Designing a minibinder against a Roseovarius tail assembly chaperone

The surface this binder covers takes in a strand and the loop that follows it, parts of several helices, and the target's C-terminal tail. The target is a tail assembly chaperone from a Roseovarius bacterium, possibly just one domain of the protein, and the binder is 66 residues long.

Target sequence: MDFDTITANVADQEKGQWFDLLDPVHGEPTGIRFNVAGPDSATQRKAELRLADELAEIADIDGRVTAEQREKARIAALAACVLDWEIEQDGAAIPFNTANVIRVLRAAKWIETQVDGFASHRRPLA

Starting binder: MARKLTEEERERVERAFAELGKPPIKGAYAQNEDFAQLLDSDGNFWIFDFESDEPYEMPPYFLRPV

Here is the predicted structure of the unmutated complex.
Amino acid sequence: MDFDTITANVADQEKGQWFDLLDPVHGEPTGIRFNVAGPDSATQRKAELRLADELAEIADIDGRVTAEQREKARIAALAACVLDWEIEQDGAAIPFNTANVIRVLRAAKWIETQVDGFASHRRPLA
Amino acid sequence: MARKLTEEERERVERAFAELGKPPIKGAYAQNEDFAQLLDSDGNFWIFDFESDEPYEMPPYFLRPV
Repeated sequence: MDFDTITANVADQEKGQWFDLLDPVHGEPTGIRFNVAGPDSATQRKAELRLADELAEIADIDGRVTAEQREKARIAALAACVLDWEIEQDGAAIPFNTANVIRVLRAAKWIETQVDGFASHRRPLA
Repeated sequence: MARKLTEEERERVERAFAELGKPPIKGAYAQNEDFAQLLDSDGNFWIFDFESDEPYEMPPYFLRPV
């Protein structure tokens, strides 16, 4: 395998990959779309490092965090891997920003599950 | 944009799930040329890799400690 194949794949992961969010009842496209950085992207690496730092910062004297604290930190890290989206409320685009991405990921488990699954899936090398 | 599976792709998915004893699929869309995203009849989401014909249940946890 040529090294340029590796660097091209990483660059593609950094640009992200669009997917269509499927509804949890019929598995049909909802019209909502996310662009998510891949597992080998600098974006995910940075999110991973920031998550580790945040957990260390909020830990108690014994080095422990609550399940709620860990979930909140994990969702924020996942939100950092969302690069763009197409989502509407009342016929208008929801502005793309960190607070709104977190709000959407927390809105329903089936949204979080699909974004998480897509963010975690390693694409084949060409 | 997600697209419906071809008949051949659907047969591959159904065969893989039957061989593994997994619930029947009730929703399936190709998200790109590399994989499909599936919903089974129990409400679980999956990724189906077109290269290997292997299904992977979507993980519930991003950046989990090992």

Every structure and every effect on binding described here comes from a computer prediction, and none has been measured. Each candidate alters the working design, the best binder so far, and is compared with it. Changes are always in the binder, and the residues they touch are the target's.

What does Tyr61Lys + Phe62Met do? Both lie in the binder's C-terminal loop and hydrogen-bond to target Asp116 through their backbones. Phe62 also nestles against Gln44, Ala77, Leu78, Cys81, Asp116 and Ala119.

Result: The candidate is predicted to bind more weakly. Lys61 only grazes Lys109, Met62 only grazes Asp116, and the hydrogen bonds disappear. The loop seems to lose its anchor, though either change could be responsible.

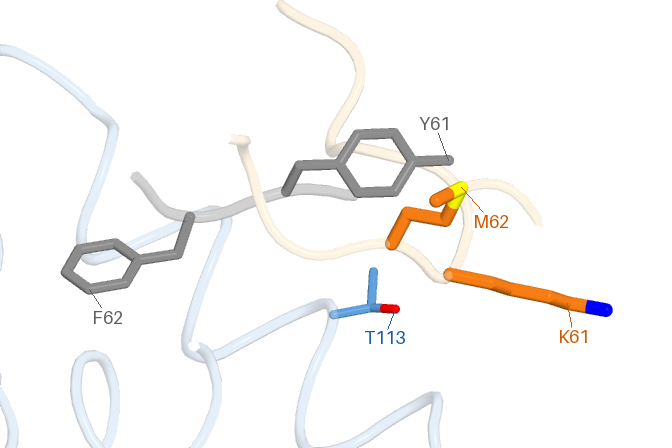
Phe62Met and Tyr61Lys near target Thr113, with the old binder overlaid on the new pose, old side chains in gray, new ones in orange and target residues in blue. Each close-up shows one of several predicted models, with close polar atoms joined by dashes; a bond that most other predictions lack is treated as absent in the text.

What about moving a hydroxyl, with Phe45Tyr + Tyr61Phe? Phe45, on the binder's third strand, rests on target Pro24 and Gln114, while Tyr61 has its backbone bond to Asp116.

Result: Predicted binding is weaker. Tyr45 hydrogen-bonds to Gln114 and the backbone of Leu22 and Asp23, but Phe61 trades the Asp116 bond for contact with Lys109 and Glu112, and binder Phe62 slips off Leu78 and Cys81. The new polar bonds may not repay the disturbance to the loop.

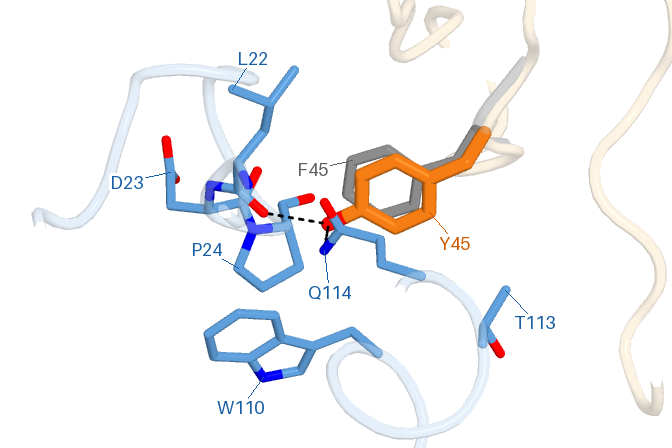
Phe45Tyr with target Leu22, Asp23, Pro24, Trp110 and Gln114.

How do the smaller side chains of Leu39Val + Phe45Thr fare? Leu39, on the second strand, lies along the target loop from Pro24 to Gly27, next to where Phe45 meets Pro24 and Gln114.

Result: This pair is predicted to bind much more weakly. Val39 touches Leu22, Pro24 and Gly27, but Thr45 hardly reaches Gln114. Shrinking both probably leaves this patch underfilled.

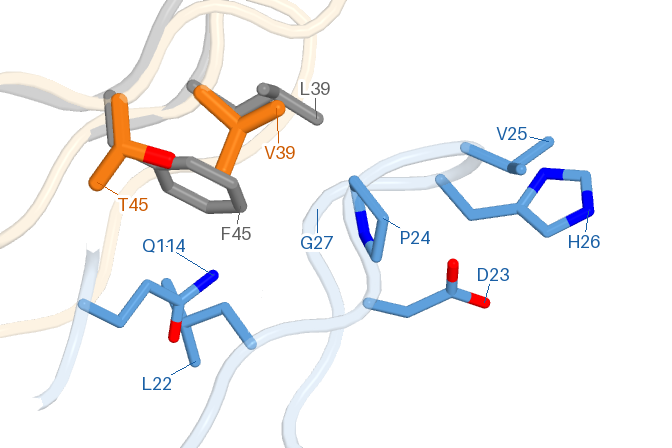
Leu39Val and Phe45Thr with target Leu22 through Gly27 and Gln114.

What happens with Phe45Val + Pro59Asn + Phe62Lys? This replaces the ring on target Pro24 and Gln114, a loop proline touching Gly117, and the ring beside Ala77, Leu78 and Cys81.

Result: The prediction is for much weaker binding, and the binder cannot be placed reliably. Losing both rings and bringing a charge to a largely nonpolar site are plausible causes that cannot be separated here.

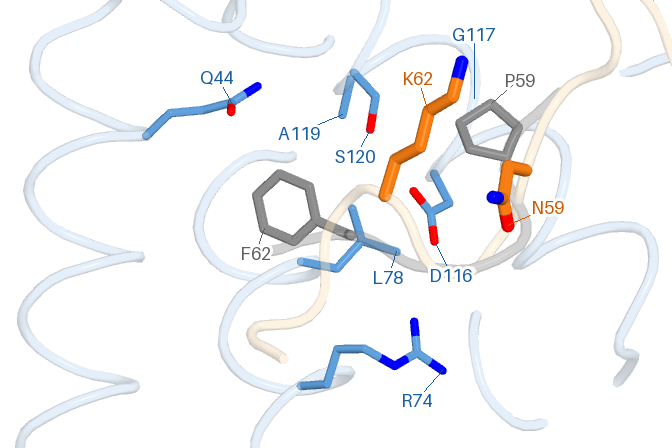
Phe62Lys and Pro59Asn, overlaid on the earlier design's pose, with target Gln44, Arg74, Leu78, Asp116 and Gly117.

How does Leu39Tyr do on its own? It puts an aromatic ring where leucine meets target Pro24, Val25, His26 and Gly27.

Result: It is expected to bind far more weakly, with no trustworthy arrangement of the complex. Tyrosine may be too bulky to lie against this loop.

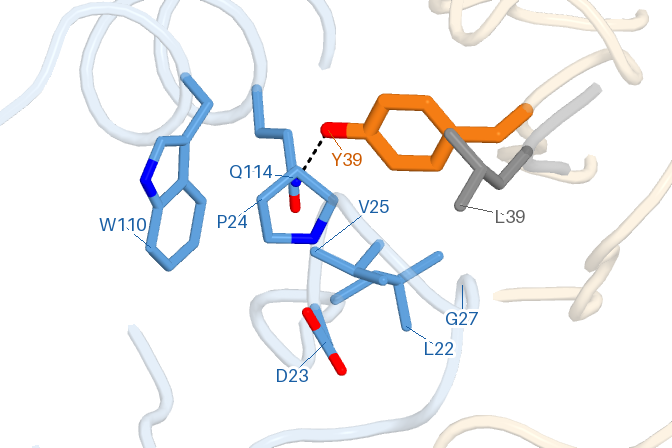
Leu39Tyr with target Leu22, Pro24, Val25, Gly27 and Trp110.

What comes of changing both ends, with Met1Val + Leu63Met? Met1 leans on target Arg33, and Leu63 on Glu48 and Leu51 in a helix.

Result: Predicted binding is about the same, so neither change is kept. Val1 makes only glancing contact with Asp20 and Arg33, while Met63 keeps leucine's partners and adds Gln44 and Ala47. The effects may cancel, or both may be small.

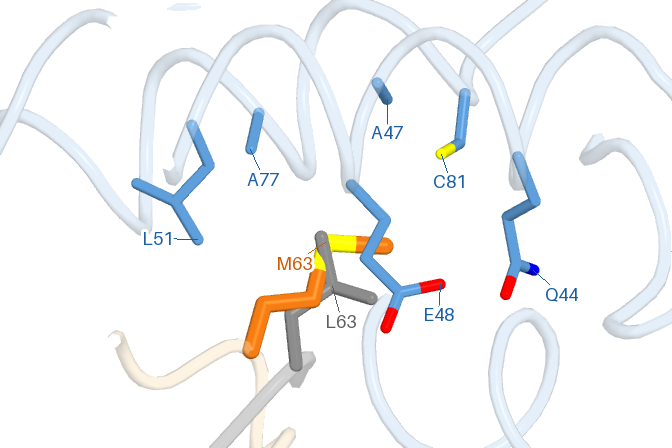
Leu63Met with target Gln44, Ala47, Glu48 and Leu51.

What is the effect of Phe45Leu + Pro60Leu + Pro65Ile? Phe45 sits on target Pro24 and Gln114, Pro60 just brushes Arg74 and Asp116, and Pro65 has no consistent partner.

Result: The candidate is predicted to bind much more weakly, and its position on the target is uncertain. Leucine may be a poor substitute for the flat ring, or removing the prolines may unsettle the binder's loop.

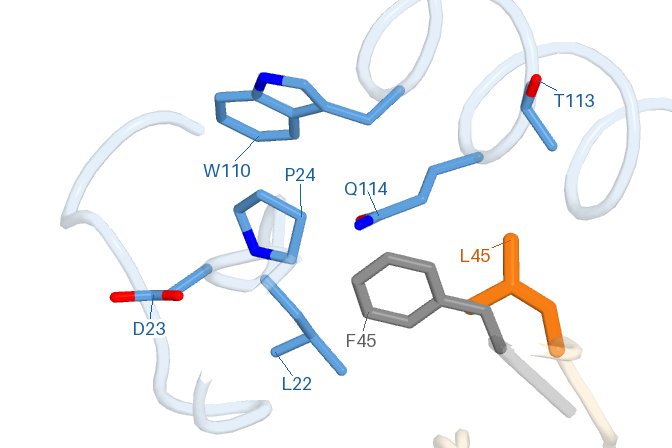
Phe45Leu with target Leu22, Pro24, Trp110 and Gln114.

What does Asp34Pro bring? Asp34 sits in the loop before the binder's second strand and makes no lasting contact with the target.

Result: Binding is predicted to be essentially unchanged, and the change is left behind. Pro34 meets target Pro124 and binder Asn32 bonds to the backbone of Trp18, but binder Gln37 loses Leu22 and its hydrogen bond to Gln114. Gains and losses appear to balance.

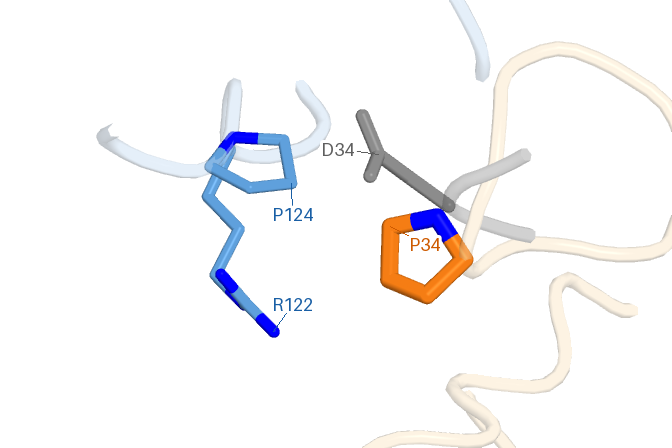
Asp34Pro with target Arg122 and Pro124.

How does Met1Arg + Phe35Tyr + Ile47Leu compare? Met1 touches target Arg33, while Phe35 and Ile47, on the second and third strands, touch Phe118 and His121 respectively.

Result: This candidate is predicted to bind more tightly and becomes the working design. Arg1 forms a salt bridge with Glu86, despite the like charge of nearby Arg33. Tyr35 hydrogen-bonds to Gln17, and both it and Leu47 contact Phe118 and His121. Binder Gln31, Gln37 and Met58 also close in on Phe118. Better burial of that ring may help, as may the polar bonds, but no single change can take the credit.

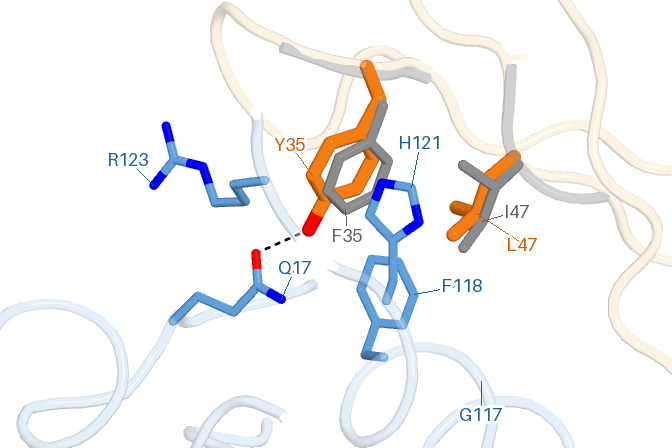
Phe35Tyr and Ile47Leu with target Gln17, Phe118 and His121.

What about Lys26Arg + Leu39Val? Lys26, on the first strand, hydrogen-bonds to the backbone of target Val25, and Leu39 now covers Val25, His26 and Gly27.

Result: The pair is expected to bind more weakly. Arg26 bonds to the backbone of Pro24 and Val25 and rests against Val25 and His26, while Val39 shifts to Leu22, Pro24 and Gly27. Valine's shorter reach may be the cost, though arginine could contribute.

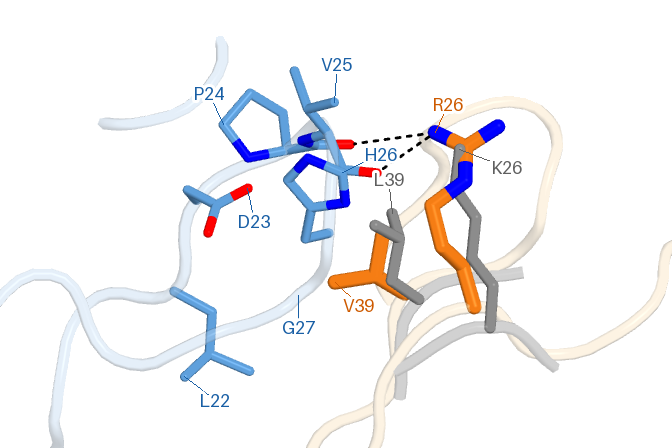
Leu39Val and Lys26Arg with target Leu22 through Gly27.

What does a change of shape alone do, in Leu39Ile? Isoleucine is the same size as the leucine on target Val25, His26 and Gly27, but branches closer to the backbone.

Result: Weaker binding is predicted. Ile39 touches Pro24 in place of leucine's partners, suggesting that shape matters here as well as hydrophobicity.

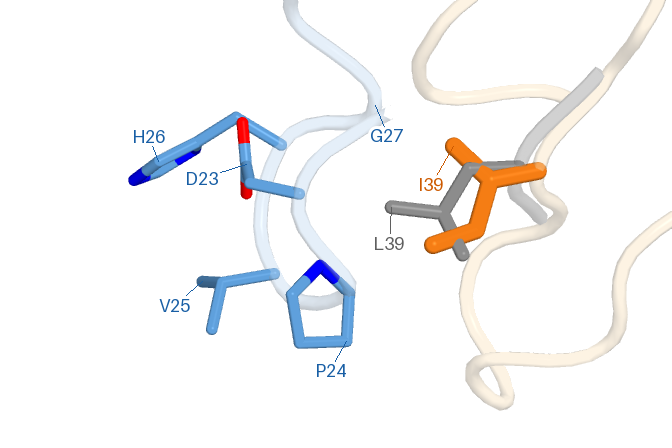
Leu39Ile with target Asp23 through Gly27.

How does Gly27Ala + Pro60Gly turn out? The binder's Gly27, on the first strand, skims the target's His26 and Gly27, and Pro60 skims Lys109 and Asp116.

Result: The design is predicted to bind more tightly, and both changes are carried forward. Ala27 settles against target Gly27, and the backbone of Gly60 hydrogen-bonds to Asp116. Binder Tyr56 also gains contact with His121. The added methyl may fill a gap, and glycine offers flexibility and a backbone NH that proline lacks, so either change could explain the gain.

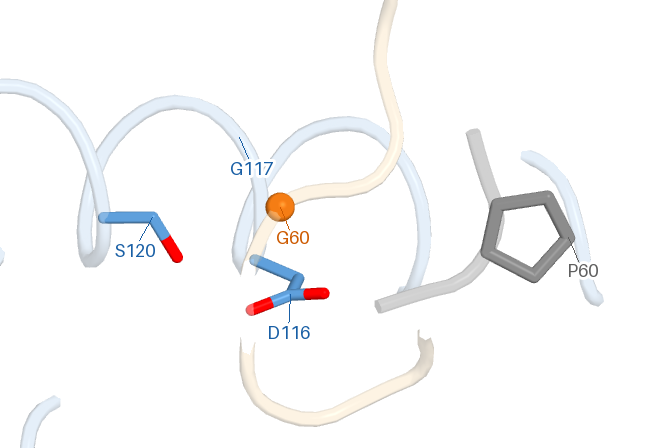
Pro60Gly with target Asp116, Gly117 and Ser120, the old binder overlaid on the new pose.

What follows from Leu39Thr + Pro59Tyr? In the working design, Leu39 contacts target His26 and Gly27, and Pro59 contacts Thr113.

Result: Predicted binding holds roughly level, and the working design stays as it is. Thr39 keeps only Gly27, Tyr59 finds no regular partner, and binder Lys26 picks up His26. Threonine may be tolerated, or replacing the proline may hide its cost.

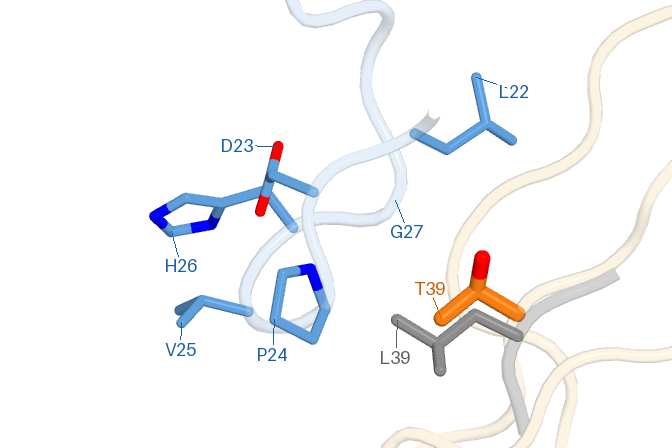
Leu39Thr with target Leu22 through Gly27.

And Pro59Ala by itself? This replaces the rigid ring touching target Thr113 with a methyl group.

Result: It is predicted to bind more tightly and joins the working design. Ala59 has no stable contact with the target, so the contacts do not explain the gain. Perhaps the loop settles more easily without proline.

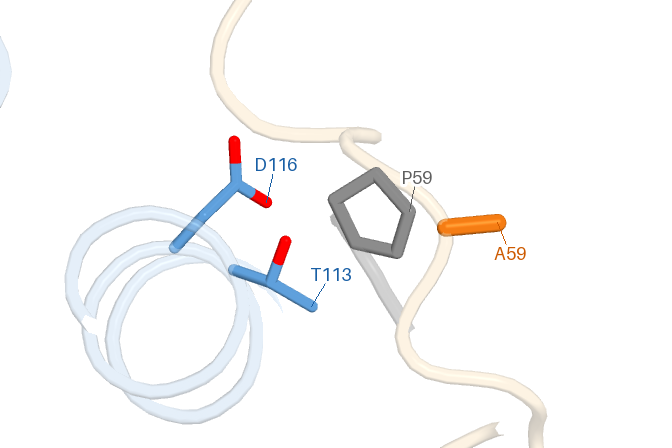
Pro59Ala with target Thr113 and Asp116.

What does Phe62Gln do? It puts a polar amide in place of the ring among target Gln44, Ala77, Leu78, Cys81, Asp116 and Ala119.

Result: This single change is predicted to bind more weakly. Gln62 rests on Arg74, giving up the pocket and the backbone bond to Asp116. The mostly nonpolar lining appears to suit a large hydrophobic ring.

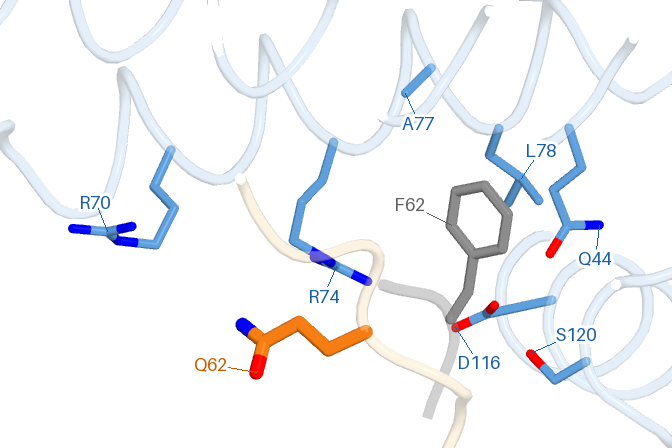
Phe62Gln with target Gln44, Arg74, Ala77, Leu78 and Asp116.

How does Phe45Asn + Phe62Ile fare? Phe45 now lies on target Leu22, Pro24 and Gln114, while Phe62 occupies its pocket between the helices.

Result: Much weaker binding is predicted. Asn45 scarcely meets Gln114, and Ile62 retains the backbone bond to Asp116 but leaves the pocket empty. Binder Leu63 also loses Leu51. That bond seems unable to make up for the lost nonpolar contact.

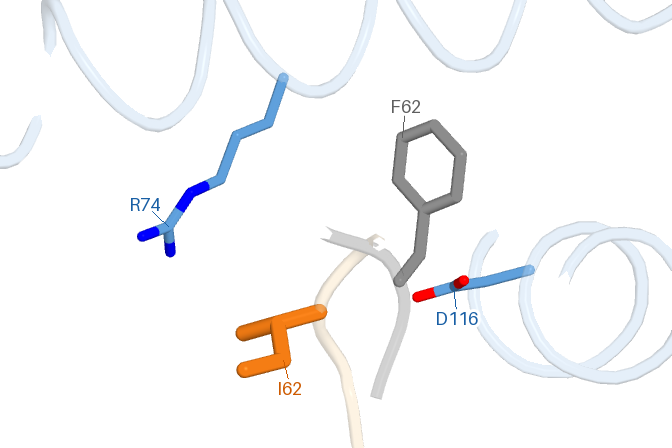
Phe62Ile with target Arg74 and Asp116, the old binder overlaid on the new pose.

What happens with Gln31Val + Tyr56Gln? Gln31, on the first strand, touches target Phe19, Asp20 and Phe118 and hydrogen-bonds to the backbone of Asp20. Tyr56, on the fourth strand, rests against His121.

Result: The candidate is expected to bind far more weakly. Val31 stays on Phe19 and Asp20 but loses Phe118 and the hydrogen bond, which its side chain cannot make. Gln56 keeps His121 and hydrogen-bonds to it. The losses at position 31 are a likely cause, although removing the tyrosine ring may also matter.

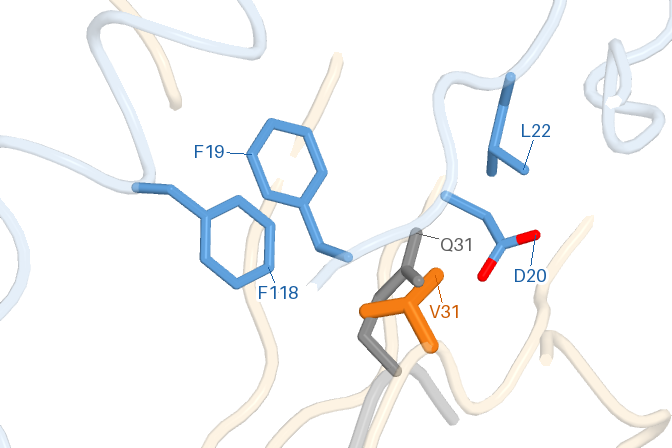
Gln31Val with target Phe19, Asp20, Leu22 and Phe118.

The best design overall carries Met1Arg + Gly27Ala + Phe35Tyr + Ile47Leu + Pro59Ala + Pro60Gly. It is predicted to bind much more tightly than the starting binder, and its interface is modelled with confidence.

Final binder: RARKLTEEERERVERAFAELGKPPIKAAYAQNEDYAQLLDSDGNFWLFDFESDEPYEMAGYFLRPV

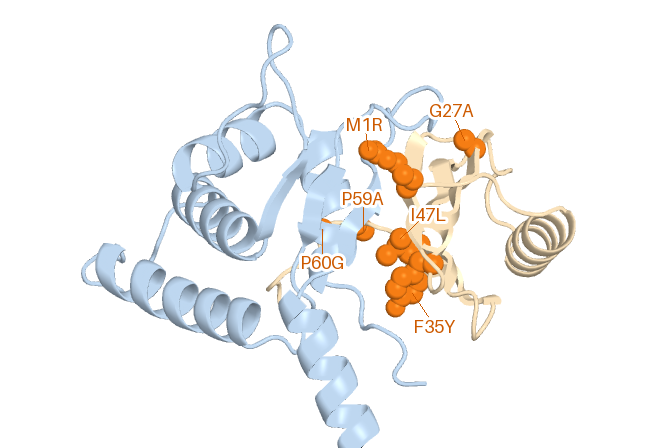
The whole final complex, with the target in pale blue, the binder in pale orange and side chains that differ from the start as orange spheres.

So what does this target want? The predictions favor phenylalanine at binder position 62, filling the pocket around target Ala77, Leu78 and Cys81, and at position 45, over Leu22, Pro24 and Gln114. Every candidate replacing either is predicted to bind more weakly, though position 45 was never changed alone. They also favor a binder loop whose backbone at positions 61 and 62 can bond to target Asp116, preceded by small residues at 59 and 60.

Along the target's loop, the predictions favor leucine at binder position 39, with Ala27 nearby. Around target Phe118 and His121, they favor the aromatic and aliphatic group of binder Tyr35, Leu47, Tyr56 and Met58, along with Gln31 bonding to the backbone of Asp20. Binder Arg1 pairs with target Glu86, though its separate value is untested.

They argue against smaller or polar replacements for the two phenylalanines, tyrosine or isoleucine at position 39, and replacing Gln31 and Tyr56 together. Extra hydrogen bonds do not guarantee a predicted gain when existing close contacts are lost along the way.